Nanobody variants against an Azospirillaceae HEAT repeat protein

The target was a HEAT repeat protein from Azospirillaceae, possibly a single domain of it. Its site was almost entirely helical, with nonpolar and aromatic side chains alongside charged ones. All structures and outcomes here were model predictions, and experiments might show something different.

Target sequence: MTTHGKDASAAALIEEFRTQVKRYFHADIMGNRRTMKACLPKMGNAVQALDTVAPEGRMALVPLLKDADDGVRVYAAAYLFGRLPEEARAVWDEVLAGSKHPSAYLNVVSFKIIADWKPDDFIKAFE

Starting nanobody (VHH) sequence: AVQLQASGGGFVQPGGSLRLSCAASGFTSDNYAMGWFRQAPGKEREFVSAIRWGDGFTYYADSVKGRFTISRDNSKNTVYLQMNSLRAEDTATYYCAADDSGYYFHLLIANADYWGQGTQVTVSS

This is the structural model for those sequences.
Amino acid sequence: MTTHGKDASAAALIEEFRTQVKRYFHADIMGNRRTMKACLPKMGNAVQALDTVAPEGRMALVPLLKDADDGVRVYAAAYLFGRLPEEARAVWDEVLAGSKHPSAYLNVVSFKIIADWKPDDFIKAFE
Amino acid sequence: AVQLQASGGGFVQPGGSLRLSCAASGFTSDNYAMGWFRQAPGKEREFVSAIRWGDGFTYYADSVKGRFTISRDNSKNTVYLQMNSLRAEDTATYYCAADDSGYYFHLLIANADYWGQGTQVTVSS
């Protein structure tokens, strides 16, 4: 028996996460703040559902640390920071070093500042 | 509508001090954050410092840590930036910013909703 047959699969939840991250950055560029802010809880809901339905929980996001999209790497690292803090920081450092001001740049600046000053606050925000 | 008015910029020698002020109006709750950014000509705008209004938690960029102090006056909806040990590299237009997305505090730093007019800080060598 699958986990209730009607529950979203881990693959579908990972794809929902990816979609919401891309939508967030697109909305940011277009100045659509309502859509941008609506994407944030949808990312979190997908990750929390992974913690429920996937045997490895949110660690199912680990392949997204190598995603082609900078924004996807940045936000996957944020939700994995509490479990893989060195790997998350390495992703953020890579995006800062390799970009000519990507759309994800300011999010990385904010994540590094909060994670450096108040790592427990960061972990709580990305529960 | 939220409005932010920054003031207190000026000319100062290296090693000197300045205090910036930012008065806010138009917020309908205390679920917001305020902060300071700066931009030198030809450079990207960069984060300086922020304060979470609800609990007064403060954050600083590494480049200003130990030299700058952010504070608030709840009765006046005003934040202050005390800038000590100023250096030539601190020369910039300083902007006050605010965001009322209290659930997602990182948005103040990443993409604040409200911006004030800049105030110029010049540290001459």

Numbering runs sequentially along each chain and follows no antibody scheme. In the starting model, the binder's CDR3 met target residues including Y24, R33, K37, L40 and I114. CDR2 lay against target I114, W117, K118 and D121, and the framework reached target I113 and W117. Each mutation was made in the best binder so far, called the parent sequence, and compared with it.

1. The prediction for D99N was that binding went down. In the parent sequence, D99 of CDR3 formed a salt bridge with target K37. Asparagine has nearly the same shape but no charge. The variant could not be placed reliably on the target, so its contacts could not show whether the missing charge or the new amide was responsible. D99 was kept.

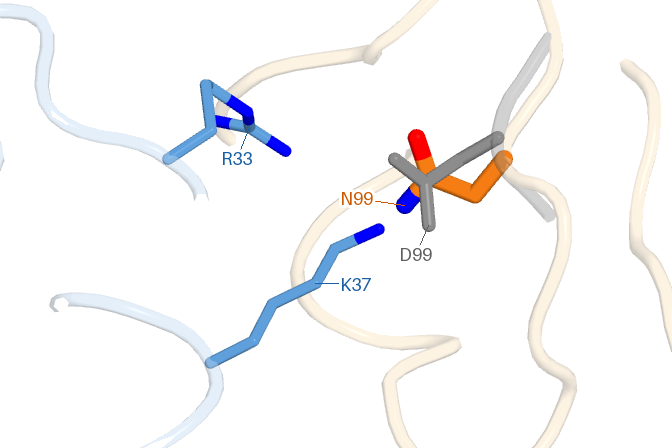
D99N near target R33 and K37, with the old side chain in gray, the new one in orange and target residues in blue. In every panel, a dashed line is a polar contact in that particular model; a bond that most other predictions lack is treated as absent in the text.

2. Under Y59Q, the predicted affinity moved downward. Y59 of CDR2 had rested against target I114, W117 and K118 while hydrogen bonding to target D121, and no dependable binding arrangement emerged with glutamine. Glutamine can form hydrogen bonds, but it probably could not replace the broad face of the ring. The mutation was dropped.

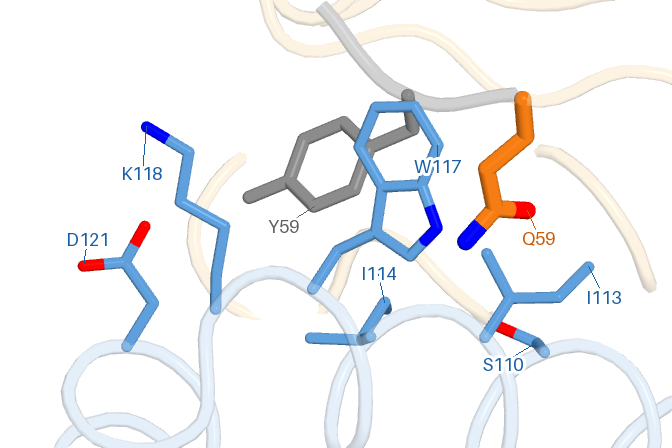
Y59Q with target residues including I114, W117, K118 and D121.

3. The F57S variant was predicted to bind the target better. F57 of CDR2 had pressed against target K118 and D121, whereas serine only grazed them. A small polar residue may have suited these charged neighbors better than a nonpolar ring, despite making less contact. F57S was carried forward.

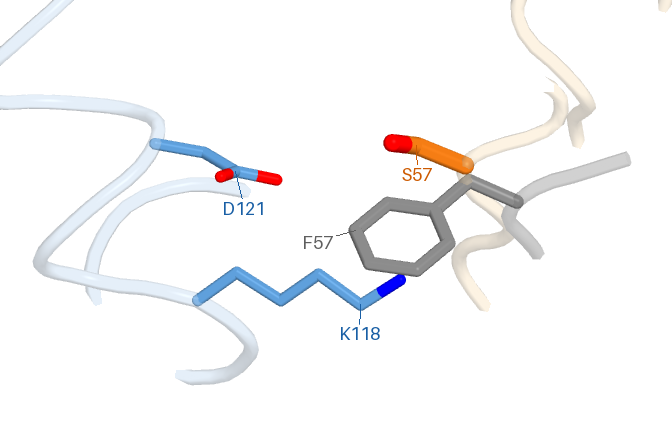
F57S beside target K118 and D121.

4. Introduced into the parent sequence, F105I produced a gain in modelled binding. Both side chains at this CDR3 position lay against target I114, and the more compact isoleucine may have fitted it more comfortably. Elsewhere, binder S101 lost its hydrogen bond to target K37, binder N111 lost its hydrogen bond to target D28, and binder A110 lost contact with target N107. The contacts alone therefore did not explain the gain. The parent sequence became F57S+F105I.

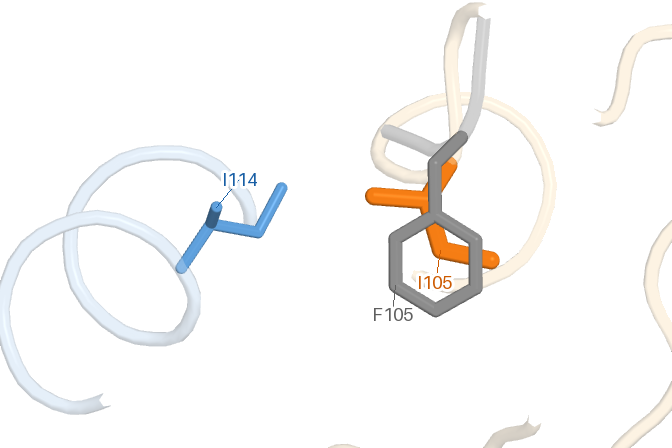
F105I beside target I114.

5. For Y104I, the call was that predicted binding fell sharply. Y104 of CDR3 had leaned on target L40, and the isoleucine variant had no trustworthy placement. Isoleucine is ordinarily a reasonable partner for leucine, so nonpolar character alone appeared insufficient here. Y104 stayed.

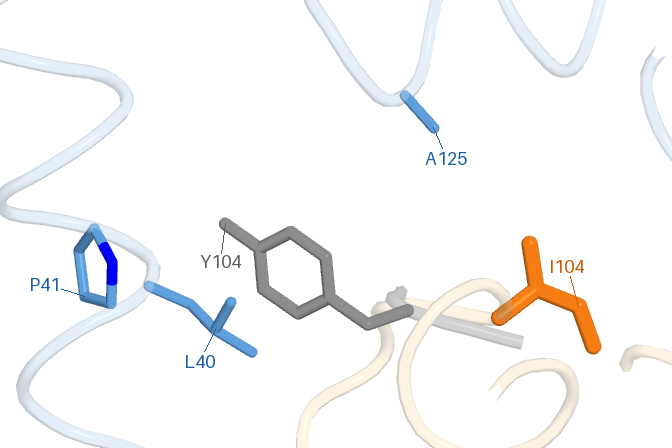
Y104I with target L40, P41 and A125.

6. Under D100T, the computed affinity did not move appreciably. D100 of CDR3 had formed a salt bridge with target K37, and threonine made a hydrogen bond to the same lysine. A neutral partner seemed adequate, perhaps because binder D99 and D113 still supplied negative charge. The parent sequence was unchanged.

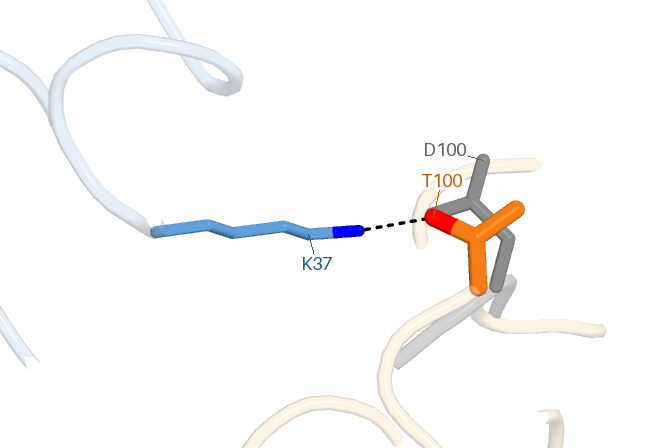
D100T beside target K37.

7. The D99S variant was predicted to bind about as well as the parent sequence, in which D99 now formed salt bridges with target R33 and K37. Serine made no persistent target contact. Binder S101 also lost contact with target K37, while binder N111 regained its hydrogen bond to target D28. The charge at position 99 thus appeared dispensable here, and the loss with D99N may have reflected asparagine itself or the earlier parent sequence. D99S was not adopted.

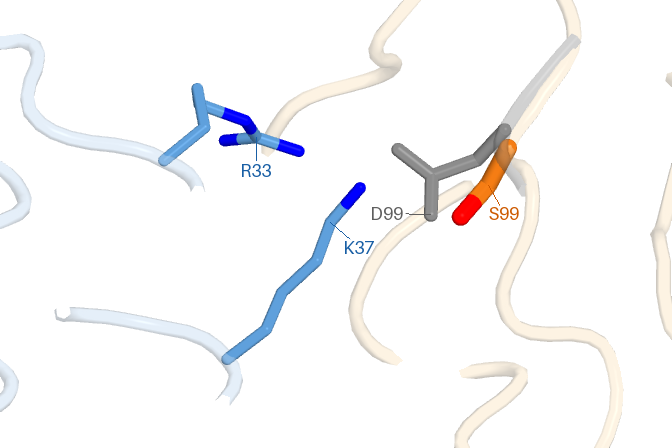
D99S with target R33 and K37.

8. Placed in the parent sequence, T58E produced no net change in predicted binding. T58 of CDR2 had made a backbone hydrogen bond to target K118. Glutamate only brushed that lysine, while binder S57 settled against it. The opposite charges formed no salt bridge, and the small shifts in contact may have offset each other. T58 was retained.

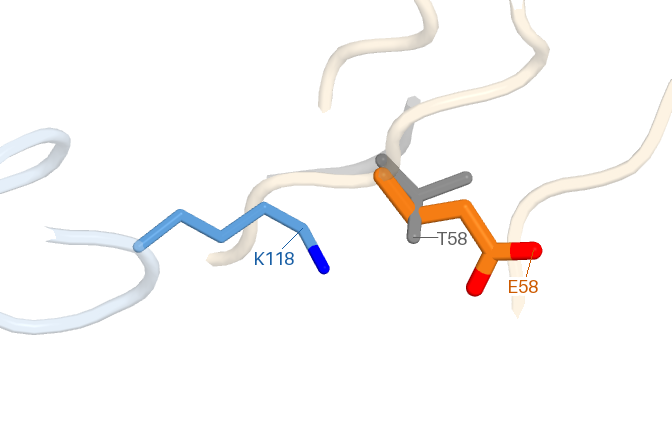
T58E beside target K118.

9. The call for L107N was a drop in modelled binding. L107 of CDR3 had nestled among target Y24, K37 and L40, where a ring, the carbon chain of a lysine and a leucine could all offer nonpolar surface. Asparagine exchanged these contacts for a hydrogen bond to Y24, which probably did not repay the lost packing. Leucine was kept.

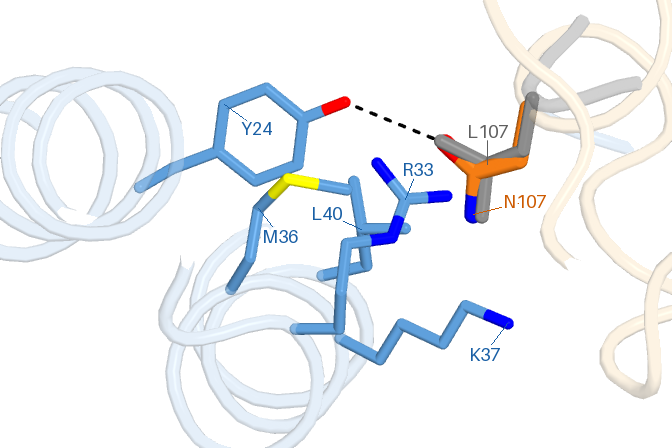
L107N among target Y24, R33, M36, K37 and L40.

10. Under I109L, the expected affinity moved steeply downward. I109 of CDR3 had fitted against target S110, I113 and I114, while leucine kept S110 and I114 but lost I113. These side chains match in size and differ in branching, which suggested that this stretch of helix demanded a particular shape. The mutation was discarded.

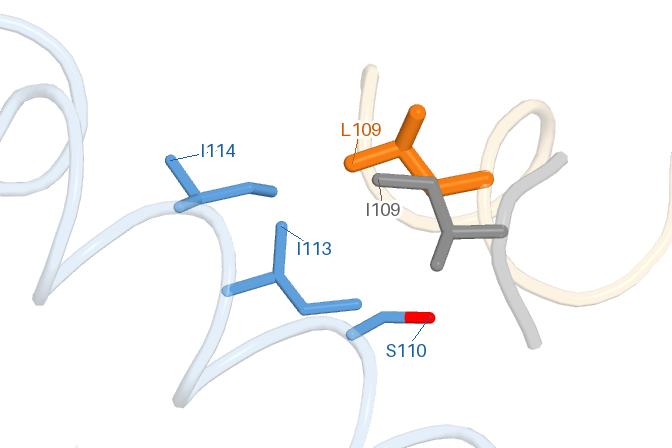
I109L with target S110, I113 and I114.

11. The Y104L variant was predicted to bind the target far worse. Leucine scarcely reached target L40, against which the tyrosine had rested, and binder H106 lost its own contact with L40. The tyrosine may therefore have helped to position the neighboring part of CDR3. The parent sequence kept Y104.

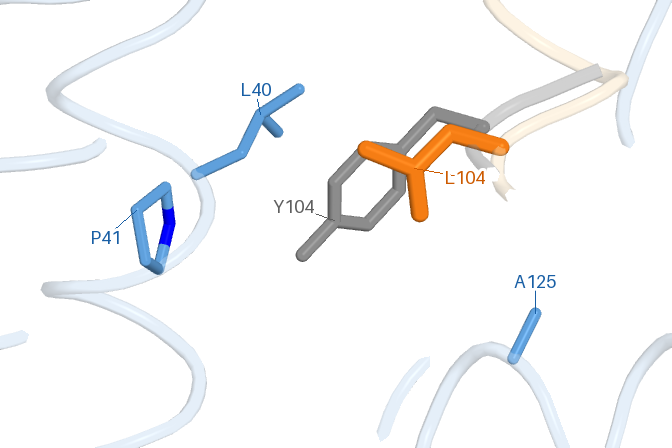
Y104L with target L40, P41 and A125.

12. Introduced into the parent sequence, D113T left computed binding about where it was. The salt bridges from this CDR3 residue to target R33 and K37 became hydrogen bonds, and binder S101 lost contact with K37. As at position 100, a neutral polar group apparently sufficed while other aspartates remained nearby. D113T was not carried forward.

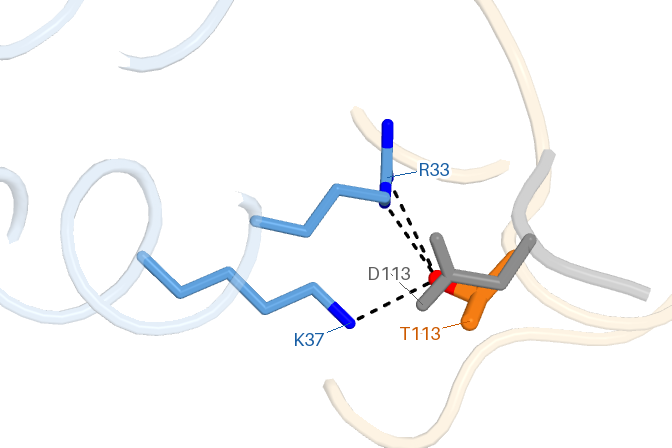
D113T with target R33 and K37.

13. The prediction for I105W was that binding went far down. Tryptophan contacted target I114, as isoleucine had. Binder S101 gained a hydrogen bond to target K37, and binder L107 and A110 gained contacts with target M36 and N107, respectively. These additions did not explain the loss. Since isoleucine had also outperformed phenylalanine, a bulky ring may have been hard to accommodate at this position. I105 stayed.

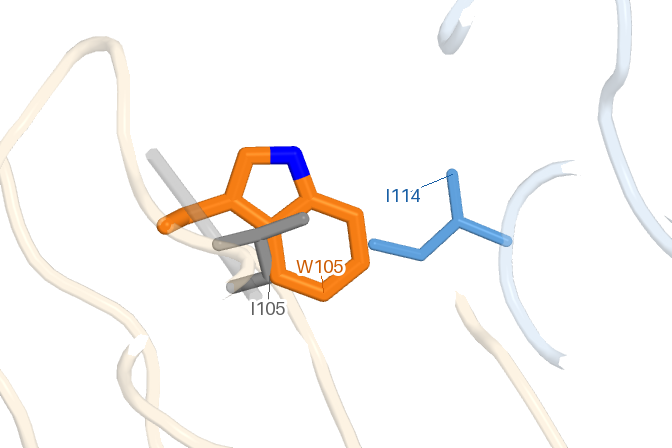
I105W beside target I114.

14. Under A112P, the predicted affinity moved upward. Alanine and proline at this CDR3 position both made only glancing contact with target R33, so direct contacts did not account for the gain. Proline restricts the backbone and may have steadied the loop in its bound shape. The parent sequence became F57S+F105I+A112P.

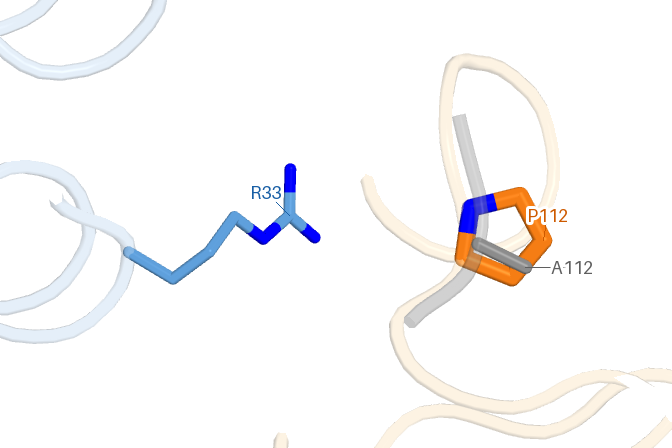
A112P beside target R33.

15. The Y59D variant bound the target far worse in the predictions. Tyrosine had retained its contacts with target I114, W117 and K118 and its hydrogen bond to target D121, but aspartate yielded no reliable complex. As with Y59Q, removal of the ring was a likely cause, and a negative charge near D121 may have added repulsion. Y59 was kept.

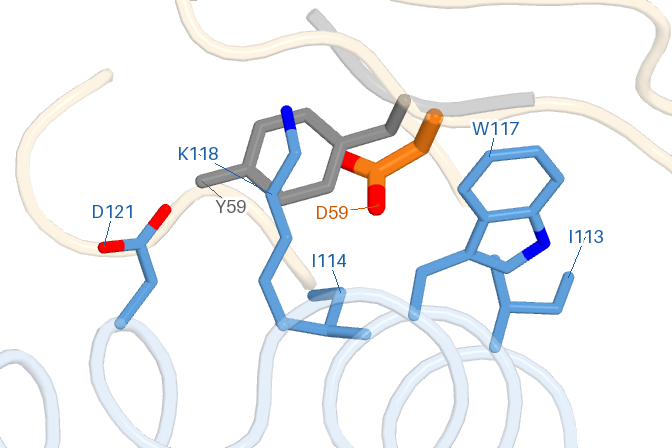
Y59D with target I113, I114, W117, K118 and D121.

16. Added to the parent sequence, L107D produced a large loss in modelled binding. Leucine had sat against target Y24, K37 and L40, whereas the position of the variant on the target was uncertain. Together with L107N, this pointed to a need for a nonpolar side chain. Stripping water from a carboxylate would probably be costly even with K37 nearby. The mutation was dropped.

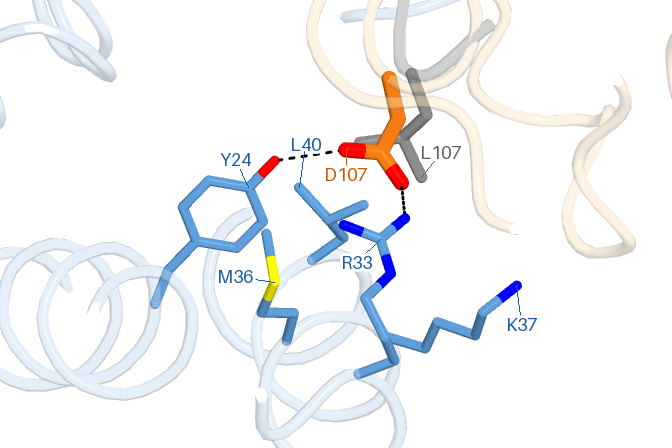
L107D among target Y24, R33, M36, K37 and L40.

17. For Y104F, the call was a steep fall in predicted binding. In this parent sequence, tyrosine lay against target L40 and P41, while phenylalanine held no lasting target contact. Only the hydroxyl had been removed, and isoleucine and leucine also lacked it, so that group appeared important. It showed no hydrogen bond to the target, however, and its role remained unexplained. Y104 was retained.

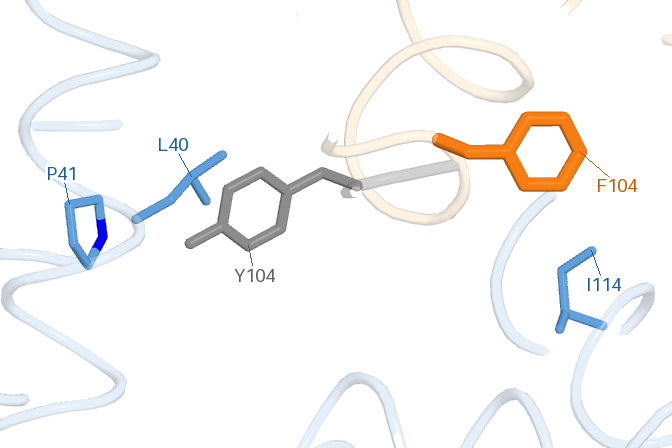
Y104F with target L40, P41 and I114.

The best design overall was F57S+F105I+A112P. It was predicted to bind far better than the starting nanobody, and its interface was modelled with confidence.

Final sequence: AVQLQASGGGFVQPGGSLRLSCAASGFTSDNYAMGWFRQAPGKEREFVSAIRWGDGSTYYADSVKGRFTISRDNSKNTVYLQMNSLRAEDTATYYCAADDSGYYIHLLIANPDYWGQGTQVTVSS

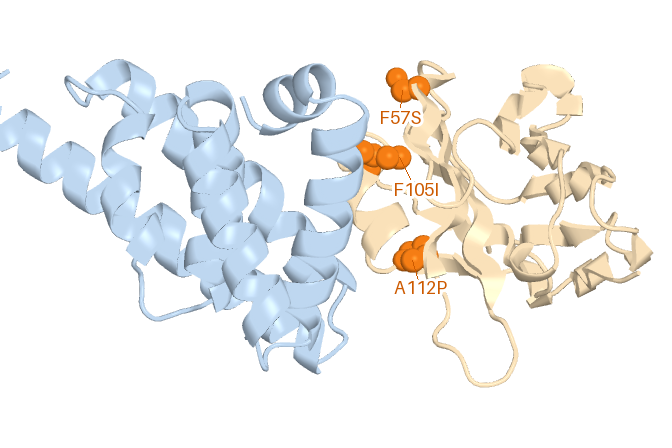
The whole final complex, with the target in pale blue, the binder in pale orange and the side chains that differ from the start as orange spheres.

Against this target, the predictions favored an interface carried by closely fitted aromatic and aliphatic side chains. On the binder, this meant tyrosine at 59 for target I114, W117, K118 and D121, and tyrosine at 104 for target L40 and P41. It also meant leucine at 107 for target Y24, K37 and L40, and isoleucines at 105 and 109 for the helix around target I114. A small polar residue at binder position 57 and proline at 112 were favored despite little direct contact. Binder H106 and framework residues F47, Y60 and K65 also met the target but were not varied.

Around target R33 and K37, binder D99, D100 and D113 each tolerated a small hydroxyl-bearing replacement when changed singly, although asparagine at 99 was unfavorable in the starting design. The predictions also disfavored glutamine or aspartate at 59, polar residues at 107, aromatic bulk at 105, and even the conservative mutations I109L and Y104F.